Q: The target is a YlxR family protein from Chloroflexota: MSPKKKHRPQRTCIACREVKDKQALLRIVRTSEQRIVVDETGKAQGRGAYLCKQVACWQKALDRGIIGRALKAPLTDQDAEALRQYASEIL

The starting antibody Fv, numbered sequentially along each chain, is: VH: EVQLVESGGGVVQPGGSLRLSCAVSGFTVSSAAMHWVRQAPGKGLDWVSLILKGGGDKYYADSVKGRFTISRDSSKNSLYLQMNSLRTEDTALYYCAKMVVIIKSKLLAALLIWGQGTMVTVSS VL: DIQMTQSPSSLSASVGDRVTITCRASQSIDSSLNWYQQKPGKAPKLLIYVASSLQSGVPSRFSGSGSGTDFTLTISSLQPEDFATYYCQQYYTNPPTFGPGTKVDIK

In silico complex, binder last:
Amino acid sequence: MSPKKKHRPQRTCIACREVKDKQALLRIVRTSEQRIVVDETGKAQGRGAYLCKQVACWQKALDRGIIGRALKAPLTDQDAEALRQYASEIL
Amino acid sequence: EVQLVESGGGVVQPGGSLRLSCAVSGFTVSSAAMHWVRQAPGKGLDWVSLILKGGGDKYYADSVKGRFTISRDSSKNSLYLQMNSLRTEDTALYYCAKMVVIIKSKLLAALLIWGQGTMVTVSS
Amino acid sequence: DIQMTQSPSSLSASVGDRVTITCRASQSIDSSLNWYQQKPGKAPKLLIYVASSLQSGVPSRFSGSGSGTDFTLTISSLQPEDFATYYCQQYYTNPPTFGPGTKVDIK
């Protein structure tokens, strides 16, 4: 049977496409109200995507329509600015 | 006025230790990502270490991993670099620097505010 | 790690000359590049961020261009206060890395 080793969940950053431990990434989520927000707990319901804690990944995702494609919803200017402000405060 | 003042440099033998300090004024040390950058005499800039704001993920250049530790102390509003197992190639002027992460609505990572540096000389 | 190179390593120029300095990254870094100026005995000073954006207080004779792997800093008309060493720096991935520098001297 399979080994008893602990599994560390990993996710792919939607900007740089690198695989990292989930704890090294920030989750963004489309809510039932069709807003795109940061999911600080990791438990918010909805379609999610992950970004590295690197400023360049956030800028690339915000500039290139990556977030809207990953979450299958348009990123409004309001949500984009909130995400940009969040990144500037955390990073 | 924002100001960074480094101290704690000196002359040590190979294998020795030093602790550098960066006194921060004009902002709270934990509210910005902070870097150490060094420059050997007559040479270029060499990035050493970074501590992110808040809970503070830490990053190190490969040449210093396992020997140097970046930290900060909010009660003294200071950034530190603990340097152990020093080598002659660590001889340099050591700067601390404050990172800016947004200018005119663009996200970036640039070293906007620098101290004047503290000199570390490692020689036998 | 992303390695940065600069060309030339040094140059001599006259006041009024157009000076061009290049920086190359070992892989694409999009526009995640800064330029710094450093005069002897002084700390570096940010000139250009995000490849082409001029920092506040920097004279308009300085400009940056490029994306991907190849970047250029241009001084359109060199002034006496521009004698310094210029460094590019990528911030696309950690660890951030500097180029080796280009020294600009008066002829």

All structures and binding effects here are computed estimates that only experiments could confirm.

If the binder carries heavy A33Y/I102D, does binding get stronger?

A: No, it is predicted to weaken greatly. Heavy A33 grazes target L91, and heavy I102 packs against target R84 and S88. The variant has no reliable pose, so crowding by tyrosine and lost hydrophobic packing are only possible explanations.

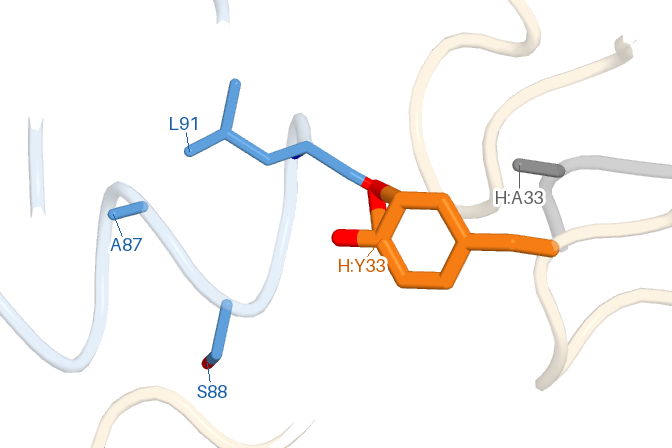
Heavy A33Y near target A87, S88 and L91, with the old side chain gray, the new one orange and target residues blue. Dashes in these pictures mark polar contacts in a single prediction; the discussion ignores those that don't recur across predictions.

Q: Is heavy L52F/D57G/M99S with light D30S preferred over the incumbent?

A: No, the starting design is predicted to bind better. Heavy F52 packs on target K53 and heavy S99 hydrogen-bonds to target L91's backbone, but light S30 gives up salt bridges to target K60 and R64. The pose also shifts, obscuring each mutation's role.

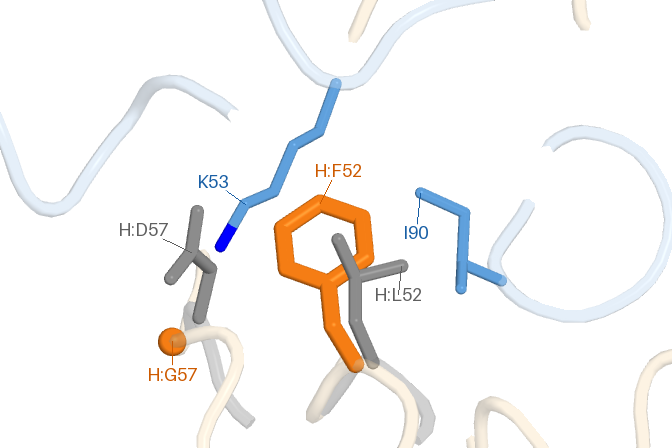
Heavy L52F/D57G beside target K53 and I90, with the old binder laid onto the new pose.

Q: Does binding get worse or better with heavy S105I and light D30G?

A: Worse, most likely. Heavy S105 makes a backbone hydrogen bond to target R84, and glycine cannot replace light D30's salt bridges. Without a trustworthy pose, the cause stays uncertain.

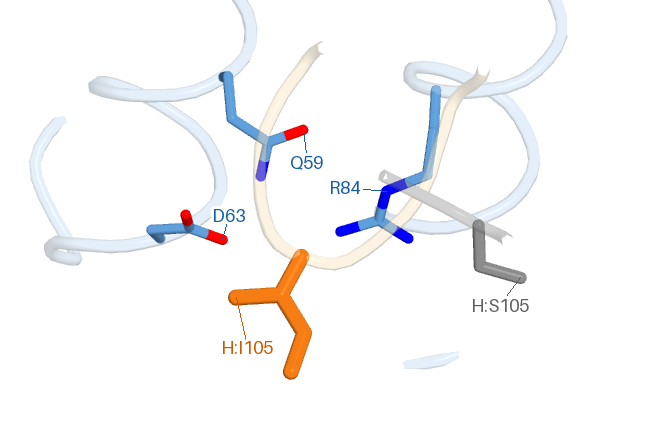
Heavy S105I near target Q59, D63 and R84, with the variant laid onto the earlier design's pose.

Q: Should heavy V101N/S105R/L107N/L108I go into affinity maturation?

A: No, predicted binding drops sharply, and no dependable pose emerges. In the incumbent, heavy V101 packs on target V55 and S88, and heavy L107 on target W58, Q59, R84, A87 and S88. Polar asparagines plausibly suit this helical surface poorly.

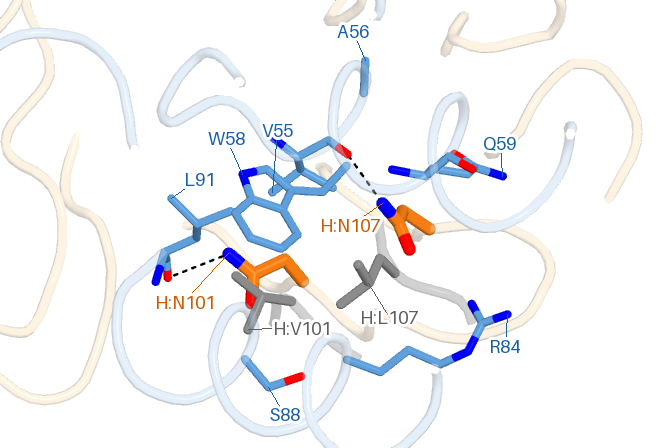
Heavy L107N/V101N among target V55, W58, Q59, R84 and S88.

Q: Would heavy G54R with light S32F strengthen binding?

A: Yes, in the prediction, and this becomes the incumbent. Heavy G54 has no steady contact, whereas arginine forms a salt bridge with target E40, hydrogen-bonds to target Y86 and pairs backbones with target I90. Light S32 only brushes target A56, while phenylalanine packs on it and target Q59. Either mutation could supply the gain.

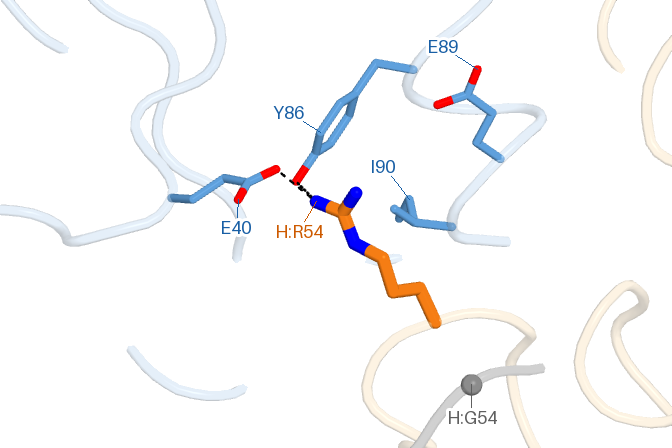
Heavy G54R with target E40, Y86, E89 and I90.

Q: Is heavy K53G/D57E/V101I with light T93Q preferred over the incumbent?

A: Yes, it is predicted to bind better, and all four carry forward. Heavy G53 trades lysine's contacts with target S88 and E89 for a backbone hydrogen bond to target I90. Heavy R54 loses its bonds to target Y86 and I90 but gains a salt bridge to target E89, so glycine may let the loop reseat. Heavy I101 extends its packing to target L91, heavy E57 keeps a salt bridge to target K53, and light Q93 remains peripheral.

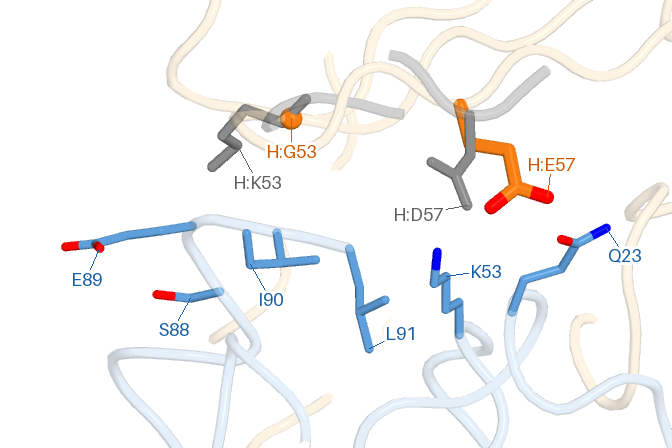
Heavy K53G/D57E near target K53, S88, E89, I90 and L91.

Q: Is binding worse or better with heavy E57G/L108F?

A: Better, most likely, making this the incumbent. Heavy position 57 loses its salt bridge to target K53, but heavy G56's backbone now hydrogen-bonds to that lysine, and heavy L52 packs on target I90. Heavy F108 rests against target Q59, which leucine hardly reaches. Added flexibility, the broader ring or both may help.

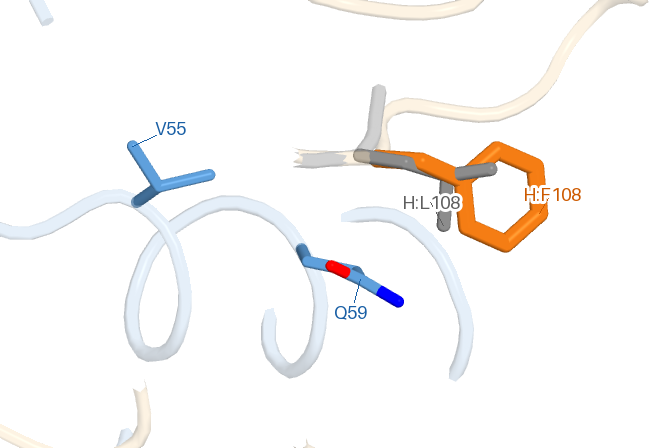
Heavy L108F beside target V55 and Q59.

Q: Should heavy G55N/M99L go into maturation?

A: No, it is predicted to undermine binding. Unlike glycine, heavy N55 packs on target K53 and I90, and heavy L99 stays marginal. However, packing disappears between heavy A33 and target L91, heavy L52 and target I90, and heavy R54 and target Y86. The new contacts may displace more useful ones.

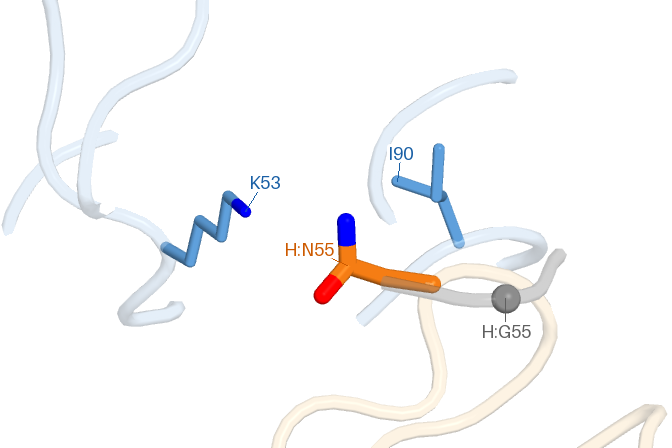
Heavy G55N beside target K53 and I90.

Q: If the binder carries heavy S31R/S105K and light D30N/Y91L, does binding strengthen?

A: No, predicted binding stays about the same, and the incumbent stands. Heavy R31 adds a salt bridge to target E89. The other three mutated positions lose their contacts, including light D30's bridge to target R64 and light Y91's hydrogen bond to target Q59. Gains and losses may cancel.

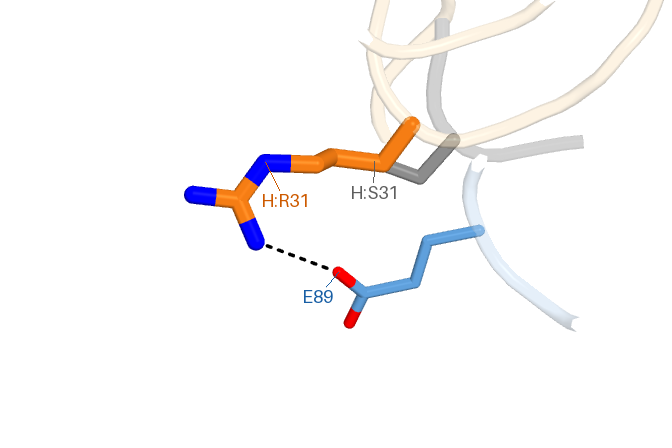
Heavy S31R beside target E89.

Q: Is heavy A32S/G55N preferred over the incumbent?

A: No, the incumbent is predicted to bind better. Heavy S32 loses a faint contact with target E89. Heavy N55 again reaches target K53 and I90, and the same three packing contacts vanish. The repetition implicates asparagine, although it never appears alone.

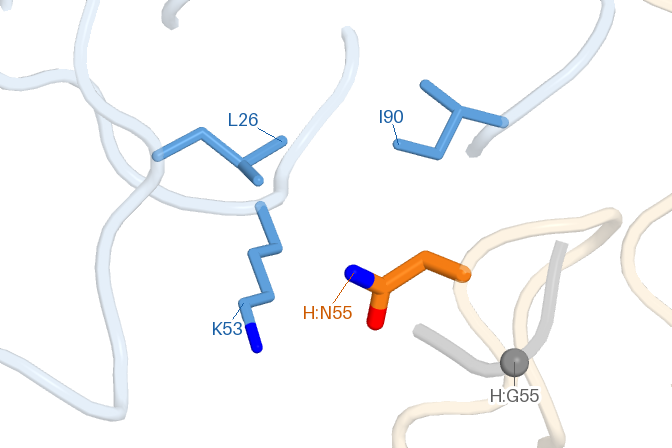
Heavy G55N near target L26, K53 and I90.

Q: Does heavy S31M with light Q93T make binding worse or better?

A: Worse, most likely. Light T93 gains a hydrogen bond to target Q54, but heavy M31 only skims target E89, where serine packs, and heavy L52 loses target I90. Methionine may be a poor neighbour for that acid.

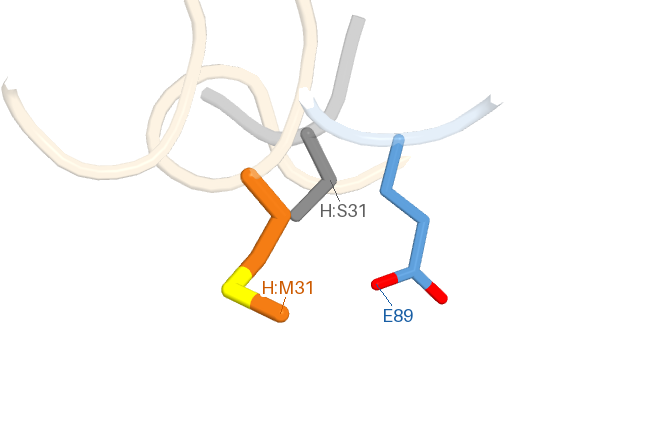
Heavy S31M beside target E89.

Q: Should heavy S31G/G53N go into maturation?

A: No, it appears to weaken computed binding. Heavy G31 loosens contact with target E89. Heavy N53 keeps the backbone bond to target I90 and adds one to target E89's backbone, yet heavy L52 loses target I90 and heavy G56 loses target K53. A side chain here may disturb the loop.

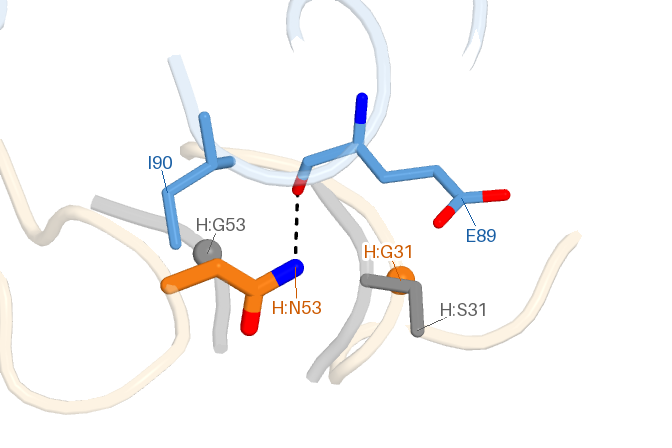
Heavy G53N/S31G with target E89 and I90.

Q: Would light D30L/Y92V make binding stronger?

A: No, it is expected to weaken instead. Light V92 packs on target A56 more closely than tyrosine does, but leucine cannot form light D30's salt bridge to target R64, and light Y91 loses its bond to target Q59. Those polar losses probably outweigh the packing.

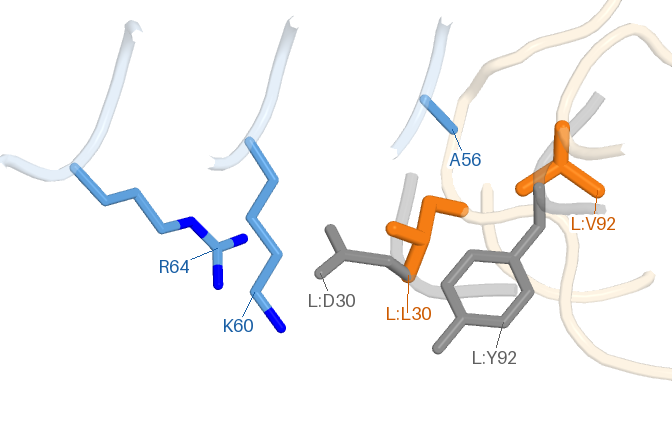
Light Y92V/D30L near target A56, K60 and R64.

Q: Is heavy G53R/S105Y preferred over the incumbent?

A: No, the incumbent is predicted to bind far better. Heavy R53 packs on target E89 and I90 but forfeits glycine's backbone bond to the latter. Heavy Y105 loses the backbone bond to target R84. Bulk may push either loop out of place.

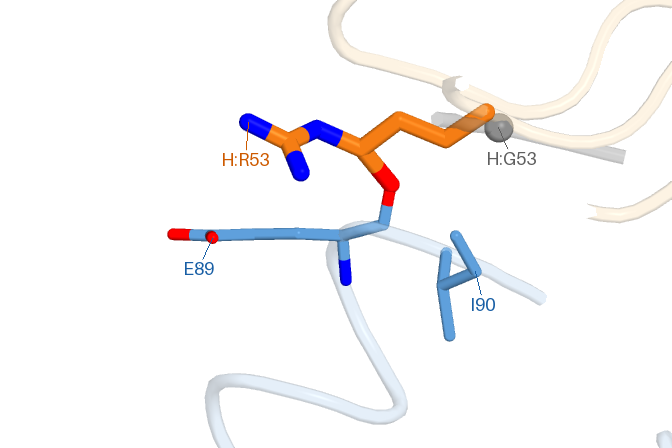
Heavy G53R beside target E89 and I90.

Q: Is binding worse or better with heavy G53Y/I101N/L107M and light N94Q?

A: Far worse, most likely. Heavy Y53 also forfeits the backbone bond to target I90, and heavy N101 gains a bond to target S88's backbone but leaves target V55. Heavy M107 and light Q94 keep their predecessors' contacts and add others, so suspicion falls on the first two mutations.

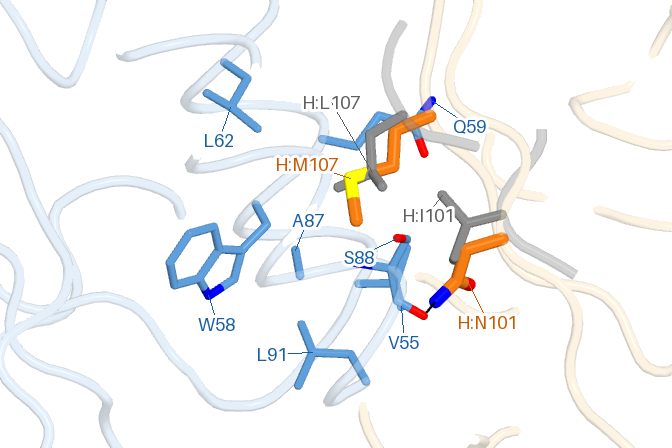
Heavy L107M/I101N among target V55, W58, Q59, A87, S88 and L91.

Q: Which design is best overall?

A: The one with heavy K53G/G54R/D57G/V101I/L108F and light S32F/T93Q, which has a confidently modelled interface and far better predicted binding than the start: VH: EVQLVESGGGVVQPGGSLRLSCAVSGFTVSSAAMHWVRQAPGKGLDWVSLILGRGGGKYYADSVKGRFTISRDSSKNSLYLQMNSLRTEDTALYYCAKMVIIIKSKLFAALLIWGQGTMVTVSS VL: DIQMTQSPSSLSASVGDRVTITCRASQSIDSFLNWYQQKPGKAPKLLIYVASSLQSGVPSRFSGSGSGTDFTLTISSLQPEDFATYYCQQYYQNPPTFGPGTKVDIK

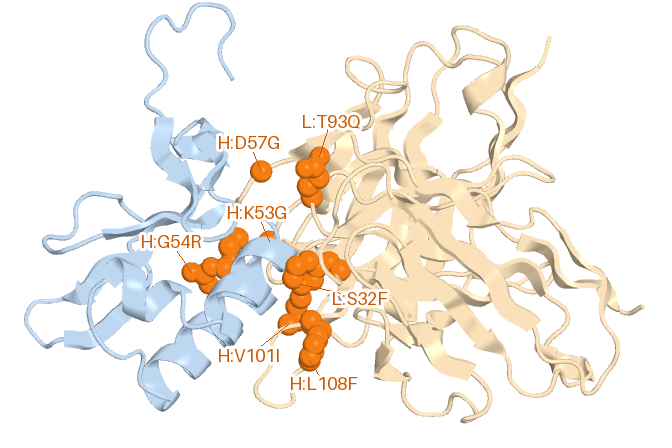
The final complex, with the target pale blue, the binder pale orange and side chains that differ from the start as orange spheres.

Q: What does this target want from a binder?

A: The predictions favor hydrophobic and aromatic side chains on its helical face: heavy I101 against target V55 and S88, heavy L107 against target W58, Q59 and A87, and heavy F108 and light F32 and Y91 around target Q59. They favor complementary charges, with heavy R54 meeting target E40 and E89, and light D30 meeting target R64, though one variant loses the latter bridge without net cost. Glycines at heavy 53 and 55 seem to let that loop fit against target I90, with heavy L52 packing alongside.

They disfavor side chains at those two glycines, asparagine at heavy 101, and new contacts that displace established packing. Because the mutations always come in groups, each single-position preference remains an inference.